Designing a nanobody against glutamyl-tRNA amidotransferase

A helical surface that mixes charged side chains with small nonpolar patches poses an awkward problem. A binder gains by covering exposed carbon, but it pays for stripping water from the neighboring charges unless it offers them new partners. That was the problem on this glutamyl-tRNA amidotransferase from a Chloroflexota bacterium, and the binder was a 122-residue nanobody. Every structure and binding outcome described here was computed, and none was measured.

Target sequence, possibly a single domain of the protein: MTLMQRIEAAMREAMKARDERRTQTLRMAIAAAQNRRIELRRDLTDDDVVEIVGKQVKQRRESEELFRTGARPELAEREAAEAAILGEFLPEPLAADEIERLVRAAIVDTGAAGPADLGRVMGRVAPQVRGRADGRALSELVRTLLSERGSSG

Starting nanobody: QVQLQESGGGSVQAGGSLTLSCAASGYTSSSYVIGWFRQAPGKENEGVAAILISDGRTTYADSVKGRFTISRDNAKDTVYLRMNSLKPEDTAIYYCASKEILYNGIVDGFYWGQGTQVTVSS

The two are predicted to dock like this:
């Protein structure tokens, strides 16, 4: 069963259970996946679906923090609940220390010496963390660690 | 490194207006919430207003809605809090704060300014 099939089945079960929040949340994810399939002009792989769902989770976490910072906790709780529903379909996110360990290993494995080597390090580590870490945050960590390495003679 | 510097605090009579500024620099992502908190003497911190940088959405605490406006100058890395119809209960130290939102809601980088005093006399 593909990841997309699992999401679709979960939405149908939520409809039967009259779970309105779960149904609406999953319907939005399915719509985003359908739009992406049209853009790509090919069927989606499970990796494609993980990327789409991961973006949906991030958007809800952004809204959650907006509402918490602006003292709207009831709205923040709604966003958190939707993010949790979508998160059921993602692999478990990596802890910050595990991401750092993987990045440091990739720097060693590629022989990277400084910031000019960012692309090579990213090419090594990005596949290992797909769907489990933010790509921009990963890139920034790699850049930071390469700057530290480049300062040593 | 993200740096936040507040300015624009001061003393004003009730019914008056002030605009606070938060100069924000060092961001490397577009997924930030920047907002204002305040702490009155003897009270807990409370959120006042926030803006999500990625799409410009704003939200406000009920106690300030309709009186305060948060905005961002896209040509400058500055977030403003325009405070109108000020009341003595708005007296507090106002802090600019920001958070970066990562994948799955992990917050990386929680930054806090030094604060600026706002005093509203009756």
């Amino acid at each position: 069963m593909t990841l997309m099939q699992r999401i679709e089945a979960a939405m149908r079960e939520a409809m039967k259970a009259r779970d309105e929040r779960r149904t609406q949340t999953l319907r939005m994810a399915i719509a985003a996946a359908q739009n992406r399939r049209i853009e790509l002009r090919r069927d989606l792989t499970d990796d494609d679906v993980v990327e789409i769902v991961g973006k949906q989770v991030k958007q809800r976490r952004e809204s959650e923090e907006l509402f918490r910072t602006g003292a709207r906790p009831e709205l923040a709780e709604r966003e958190a609940a939707e993010a949790a529903i979508l998160g059921e379909f993602l692999p478990e996110p990596l802890a910050a220390d595990e991401i750092e360990r993987l990045v440091r290993a990739a720097i060693v494995d590629t022989g990277a010496a400084g910031p000019a080597d960012l692309g090579r390090v990213m090419g090594r580590v990005a596949p290992q963390v797909r769907g489990r870490a933010d790509g921009r945050a990963l890139s920034e960590l790699v850049r930071t660690l390469l700057s530290e390495r480049g300062s040593s003679g | 490194q993200v740096q936040l510097q507040e300015s624009g605090g001061g003393s004003v009579q009730a019914g008056g207006s002030l605009t606070l500024s938060c100069a924000a620099s060092g961001y490397t992502s577009s997924s930030y919430v920047i907002g204002w908190f305040r702490q009155a003497p003897g009270k807990e911190n409370e959120g006042v207003a926030a803006i999500l940088i990625s799409d410009g959405r704003t939200t406000y605490a009920d106690s300030v809605k309709g009186r305060f406006t948060i905005s961002r100058d896209n040509a400058k890395d500055t977030v403003y809090l325009r405070m109108n119809s000020l009341k003595p209960e708005d007296t507090a130290i106002y802090y600019c704060a920001s958070k970066e939102i990562l994948y799955n809601g992990i917050v990386d980088g929680f930054y806090w300014g030094q604060g600026t005093q706002v005093t509203v006399s009756s």

Residues are numbered sequentially along each chain, without an antibody numbering scheme. Each mutation was made in the best design so far, called the parent, and compared with it.

1. For the Leu102Ile variant, predicted binding to the target stayed about the same. The mutation moved a branch point in a CDR3 side chain while preserving its size and nonpolar character. Neither version could be placed reliably on the target, so there were no contacts to compare, and the starting design remained the parent.

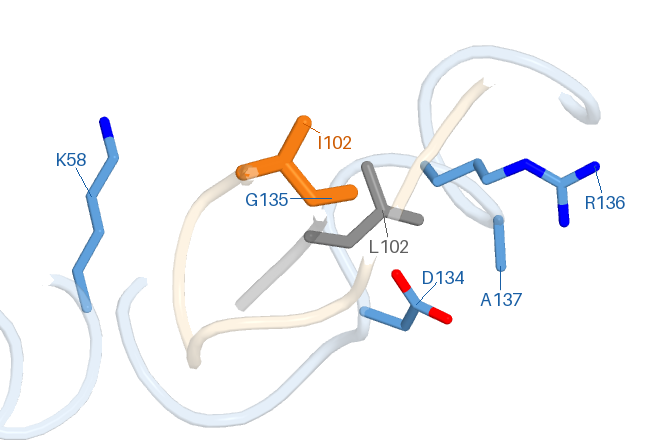
Leu102Ile, with the old side chain in gray, the new one in orange, and target residues Lys58 and Asp134 through Ala137 in blue. Dashes in these pictures mark polar contacts in a single prediction; the text counts only contacts that most of the models share.

2. The mutation was Tyr103Trp, and the modelled hold on the target was neither tighter nor looser. Tryptophan offered a larger aromatic surface in CDR3, but the binding geometry remained unresolved. Tyrosine stayed.

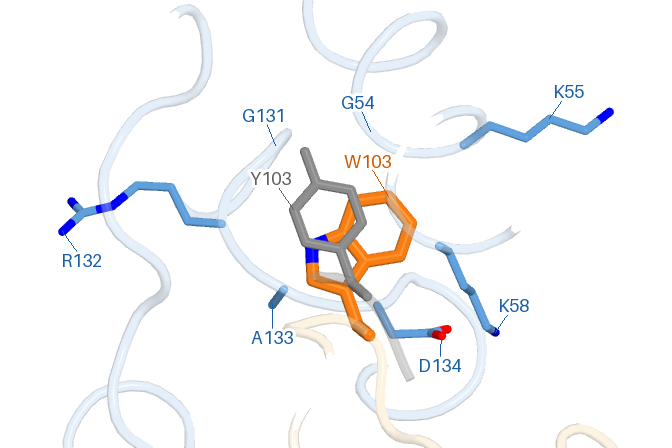
Tyr103Trp with target residues Gly54, Lys55, Lys58 and Gly131 through Asp134.

3. The predicted affinity of the Thr59Ser variant came out ahead of the parent's. With a methyl group removed from CDR2, the nanobody now took up a credible position on the target. Ser59 lay against the target's Leu66, Phe67 and Gly70 and hydrogen-bonded to the Gly70 backbone. Glycine leaves its backbone accessible, which plausibly suited a small hydroxyl side chain, though there was no reliable threonine structure for comparison. This variant became the parent.

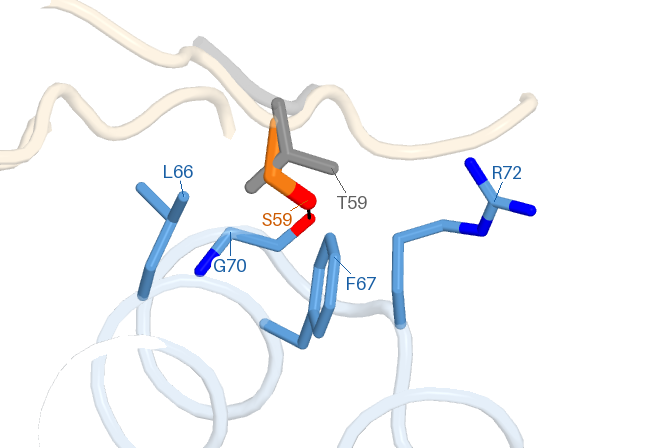
Thr59Ser with target residues Leu66, Phe67, Gly70 and Arg72.

4. Carrying Arg57Glu, the nanobody was predicted to be a weaker binder than the parent. Arg57 in CDR2 had hydrogen-bonded to the target's Ser63, whereas the variant had no dependable placement. Glutamate is shorter, cannot donate that bond and brings negative charge toward a helix already rich in glutamates, any of which could have contributed. Arginine was kept.

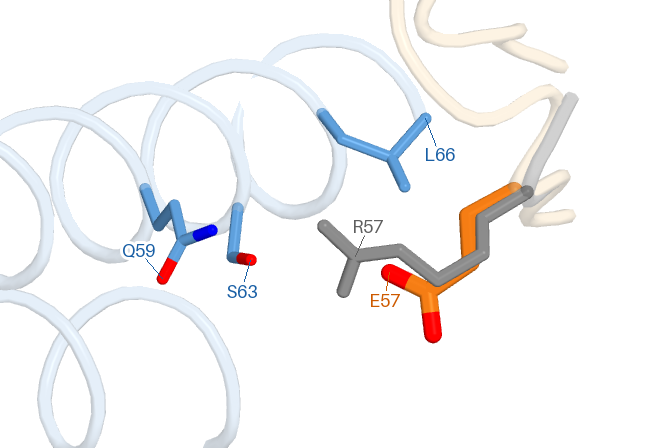
Arg57Glu overlaid on the parent's pose, with target residues Gln59, Ser63 and Leu66.

5. Tyr103Arg yielded a binder expected to grip the target about as firmly as the parent. The tyrosine had rested along the target loop from Gly131 to Asp134, with a hydrogen bond to the Gly131 backbone. Arginine found no lasting partner, and the nanobody docked differently. The tie therefore did not show that arginine could do the tyrosine's job, and the parent was retained.

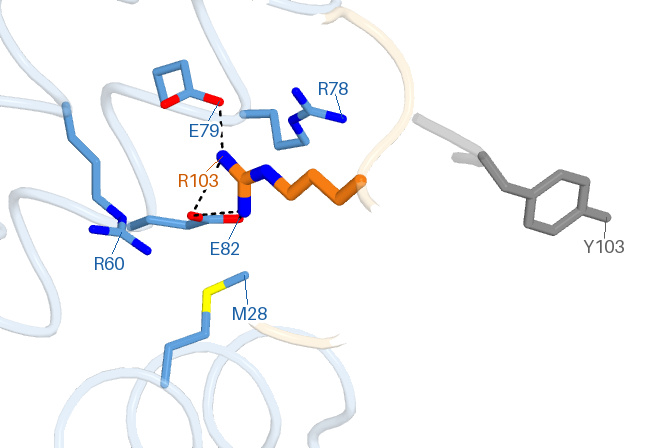
Tyr103Arg with the parent overlaid on the variant's pose, showing target residues Met28, Arg60, Arg78, Glu79 and Glu82.

6. For the Ser59Val variant, computed binding was essentially unchanged. Valine gave up the hydrogen bond but still touched the target's Leu66, Phe67 and Gly70, and it reached Arg72 as well. Extra packing may have offset the lost bond. Since valine is branched like threonine, bulk alone could not explain serine's earlier advantage. Ser59 stayed.

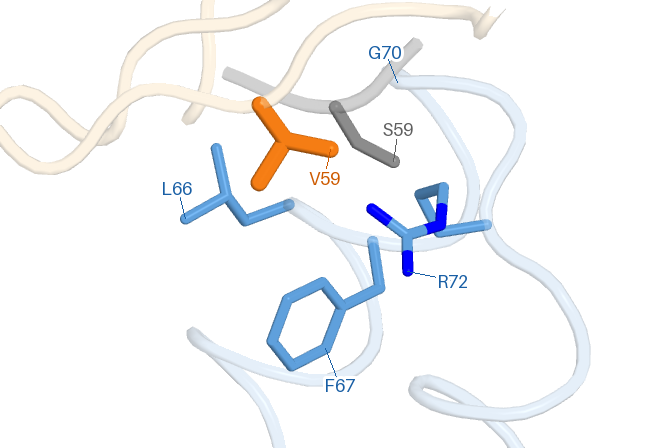
Ser59Val with target residues Leu66, Phe67, Gly70 and Arg72.

7. With Ala50Pro, the predicted hold on the target was far looser. Ala50, at the start of CDR2, had sat against the target's Thr69, and the variant could not be docked convincingly. Proline lacks a backbone amide hydrogen and restricts the chain's geometry, so it may have distorted the strand supporting this loop. The mutation was dropped.

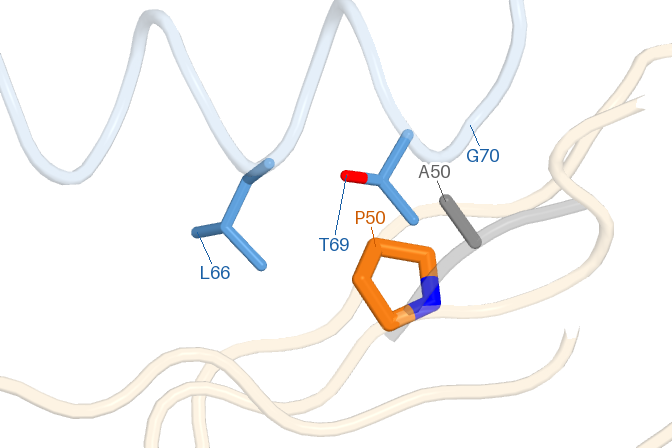
Ala50Pro with target residues Leu66, Thr69 and Gly70.

8. The computed affinity of the Gly105Arg variant came out far ahead of the parent's. The CDR3 glycine had only grazed the target's Arg61, yet arginine made no persistent contact at all, and the binder's Val107 lost its packing against target Glu65. The contacts did not explain the gain. Replacing a flexible glycine might have restrained the loop, but that was conjecture. Gly105Arg joined Thr59Ser in the parent.

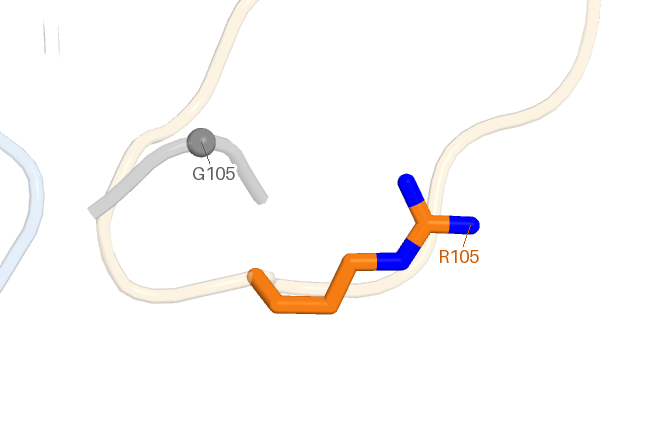
Gly105Arg with the parent overlaid on the variant's pose and no target residue near enough to draw.

9. Carrying Ser54Ala, the nanobody was modelled as a much weaker binder. Ser54 in CDR2 had made only glancing contact with the target's Glu62, but without its hydroxyl no reliable binding position emerged. So faint a contact hardly accounted for the loss, and the hydroxyl may also have helped shape the loop. Serine was retained.

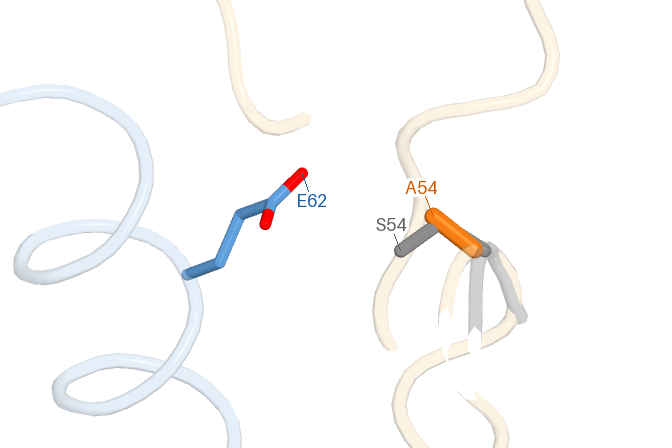
Ser54Ala overlaid on the parent's pose, with target residue Glu62.

10. Glu100Trp yielded a binder predicted to grip far less firmly. The CDR3 glutamate had no consistent target partner, while tryptophan merely brushed the target's Ala137 and Glu140. Losing the charge or accommodating a large ring may have disturbed CDR3 for little return. The parent stood.

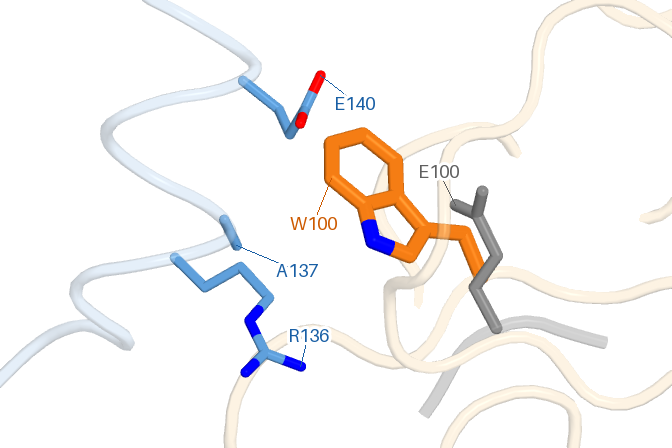
Glu100Trp with target residues Arg136, Ala137 and Glu140.

11. For the Asn104Val variant, predicted binding improved. The CDR3 asparagine had skimmed the target's Pro93 and Gly131. Valine settled against target Gly54, Val57 and Pro93, and its backbone hydrogen-bonded to target Arg61. A compact hydrocarbon plausibly suited this nonpolar patch better than an amide, which is costly to remove from water. Elsewhere, the binder's Tyr103 gained a hydrogen bond to the target's Gly131 backbone, while binder Lys99 lost its salt bridge to target Glu65. The mutation was carried forward.

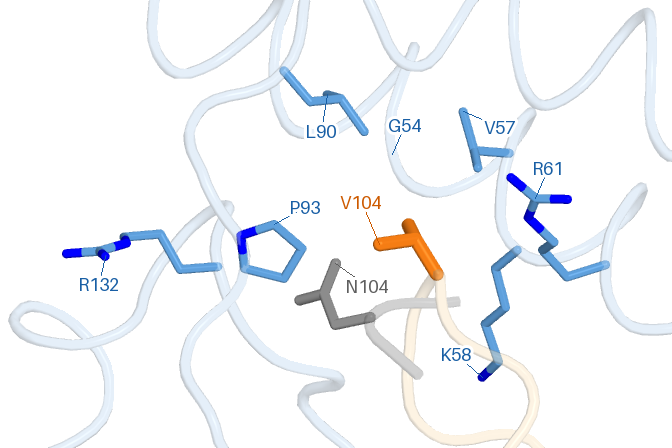
Asn104Val with target residues including Gly54, Val57, Arg61, Leu90 and Pro93.

12. The mutation was Leu52Tyr, and the computed hold became much looser. Leu52 in CDR2 had nestled against the target's Glu62 and Leu66, whereas the variant had no trustworthy docking arrangement. The longer, rigid ring may not have fitted the space that leucine filled beside the helix. Leucine stayed.

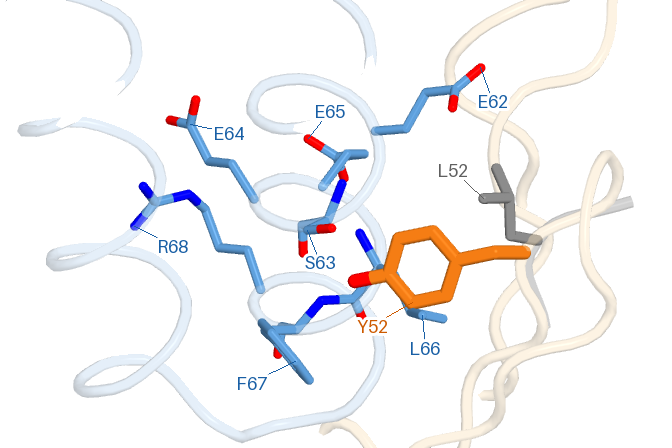
Leu52Tyr overlaid on the parent's pose, with target residues Glu62 through Arg68.

13. The modelled affinity of the Arg57Asn variant fell far behind the parent's. Arginine had again been hydrogen-bonded to the target's Ser63, and replacing it again left the complex unresolved. Asparagine is neutral, so added negative charge could not explain both losses at this position. A need for arginine's reach or positive charge fitted both, and Arg57 was kept.

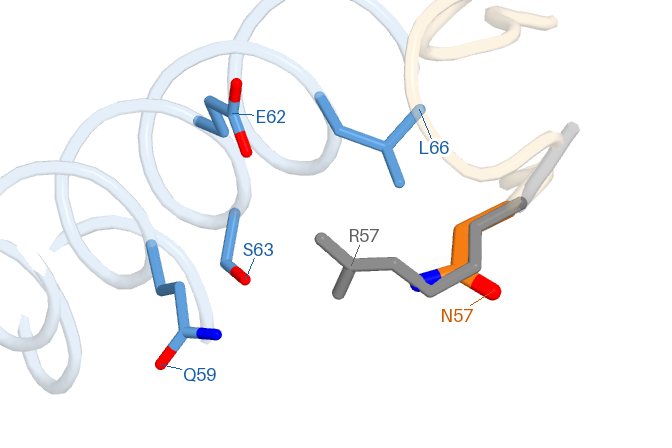
Arg57Asn overlaid on the parent's pose, with target residues Gln59, Glu62, Ser63 and Leu66.

14. Carrying Leu52Thr, the nanobody was expected to bind far more weakly. No dependable structure emerged, and the shorter, more polar threonine probably could not reproduce leucine's packing against target Glu62 and Leu66. Together with the tyrosine result, this suggested a need for a medium-sized nonpolar side chain. The parent was unchanged.

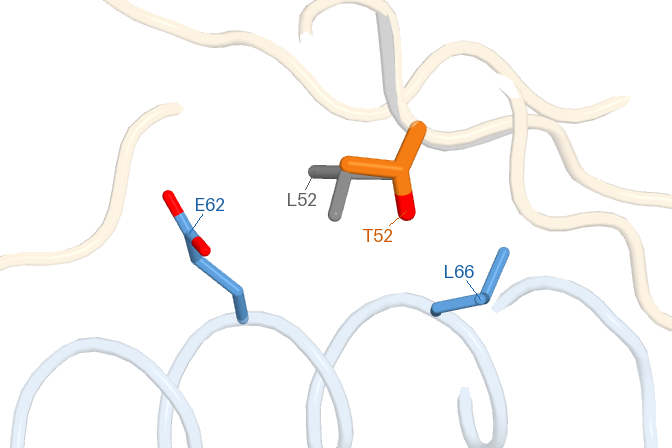
Leu52Thr overlaid on the parent's pose, with target residues Glu62 and Leu66.

15. Gly35Glu yielded a binder with a much weaker predicted grip. The CDR1 glycine had lightly touched the target's Thr69. Glutamate hydrogen-bonded to that residue, but the nanobody shifted. Its Ser31 gained a hydrogen bond to target Lys58, its Arg57 packed against target Leu66, and its Ser59 bonded to that leucine's backbone. Meanwhile, binder Val33 lost its packing against Leu66 and Thr69, and framework Phe37 came away from Thr69. The new contacts apparently did not repay the lost close fit, and glycine was kept.

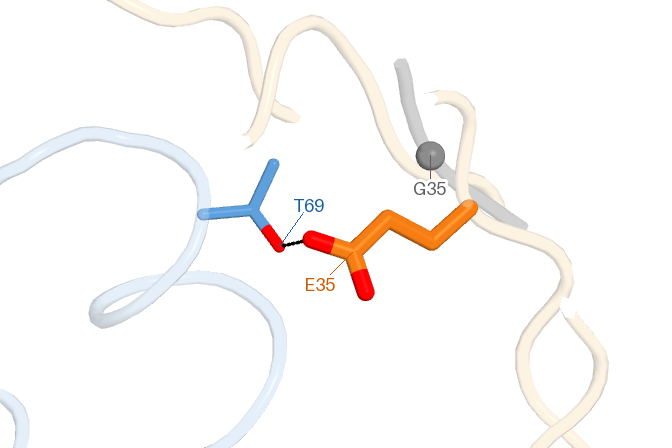
Gly35Glu with target residue Thr69.

16. For the Ser31Lys variant, predicted binding deteriorated sharply. Ser31 in CDR1 had hydrogen-bonded to the target's Glu62. Lysine formed a salt bridge there but also brought its charge near target Lys58. Elsewhere, binder Lys99 regained its salt bridge to target Glu65, and binder Phe110 met target Thr69. Repulsion and the cost of partly burying a charge may have outweighed these additions. Serine stayed.

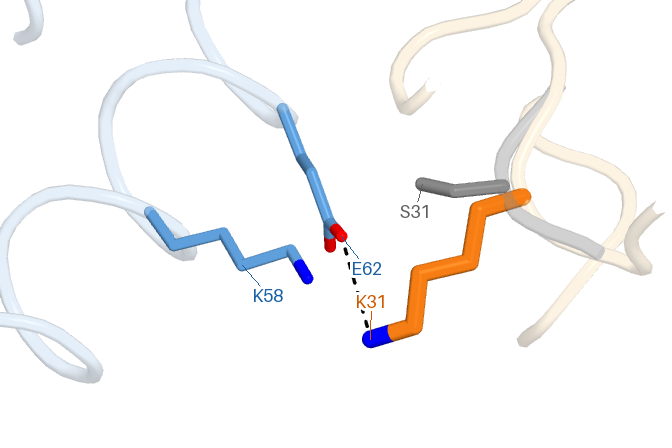
Ser31Lys with the parent overlaid on the variant's pose, showing target residues Lys58 and Glu62.

17. With Tyr103Lys, the modelled hold was looser. Tyrosine had covered the target's Gly54 and Gly131 through Asp134 and bonded to the Gly131 backbone, while lysine found no stable contact. The binder's Val104 also lost its packing against target Val57 and its backbone bond to target Arg61, and binder Ile106 came off Arg61. New contacts from binder Ser54, Lys99 and Phe110 to target Glu62, Glu65 and Thr69, respectively, did not compensate. The ring probably helped seat CDR3 in this arrangement, whereas the tie with arginine had involved an earlier parent and a different docking geometry. Tyrosine was retained.

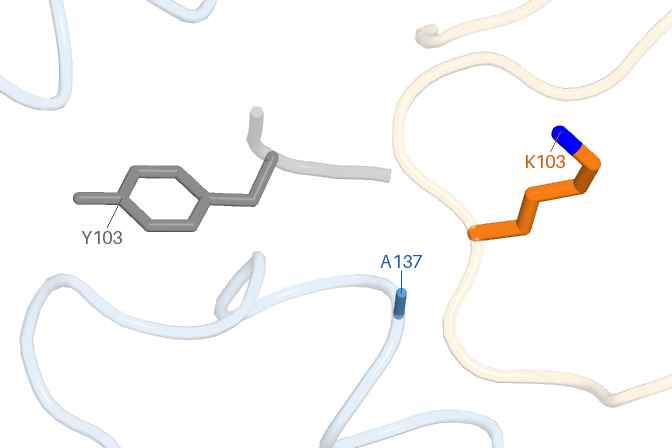
Tyr103Lys with the parent overlaid on the variant's pose, showing target residue Ala137.

The best design overall combined Thr59Ser, Asn104Val and Gly105Arg. Its predicted binding was far better than the starting design's, and its interface was modelled with moderate confidence.

Final nanobody: QVQLQESGGGSVQAGGSLTLSCAASGYTSSSYVIGWFRQAPGKENEGVAAILISDGRTSYADSVKGRFTISRDNAKDTVYLRMNSLKPEDTAIYYCASKEILYVRIVDGFYWGQGTQVTVSS

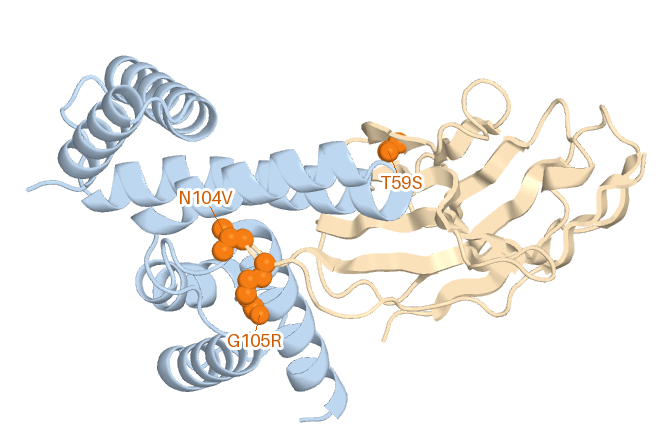
The whole final complex, with the target in pale blue, the binder in pale orange and the side chains that differ from the start as orange spheres.

Along the target helix from Glu62 to Gly70, the predictions favored close nonpolar packing bordered by hydrogen bonds. The binder's Val33, Phe37, Ala50 and Leu52 supplied packing, with glycine preferred at position 35 and a medium-sized aliphatic side chain at 52. Around them, the preferred binder residues were serine at 31 and 54 near target Glu62, a long arginine at 57 reaching target Ser63, and serine or valine at 59 beside target Gly70.

In CDR3, the predictions favored tyrosine at 103 against the target's Gly131 loop, a compact hydrophobic residue at 104 against target Val57 and Pro93, and arginine over glycine at 105 despite its lack of a lasting contact. The binder's Lys99, Ile101 and Ile106 also lay against the charged stretch of the helix, though they were never varied. The predictions disfavored proline at binder position 50, tryptophan at 100, shorter replacements at 57, and long charged side chains at 31 and 35, even when those formed a new salt bridge or hydrogen bond.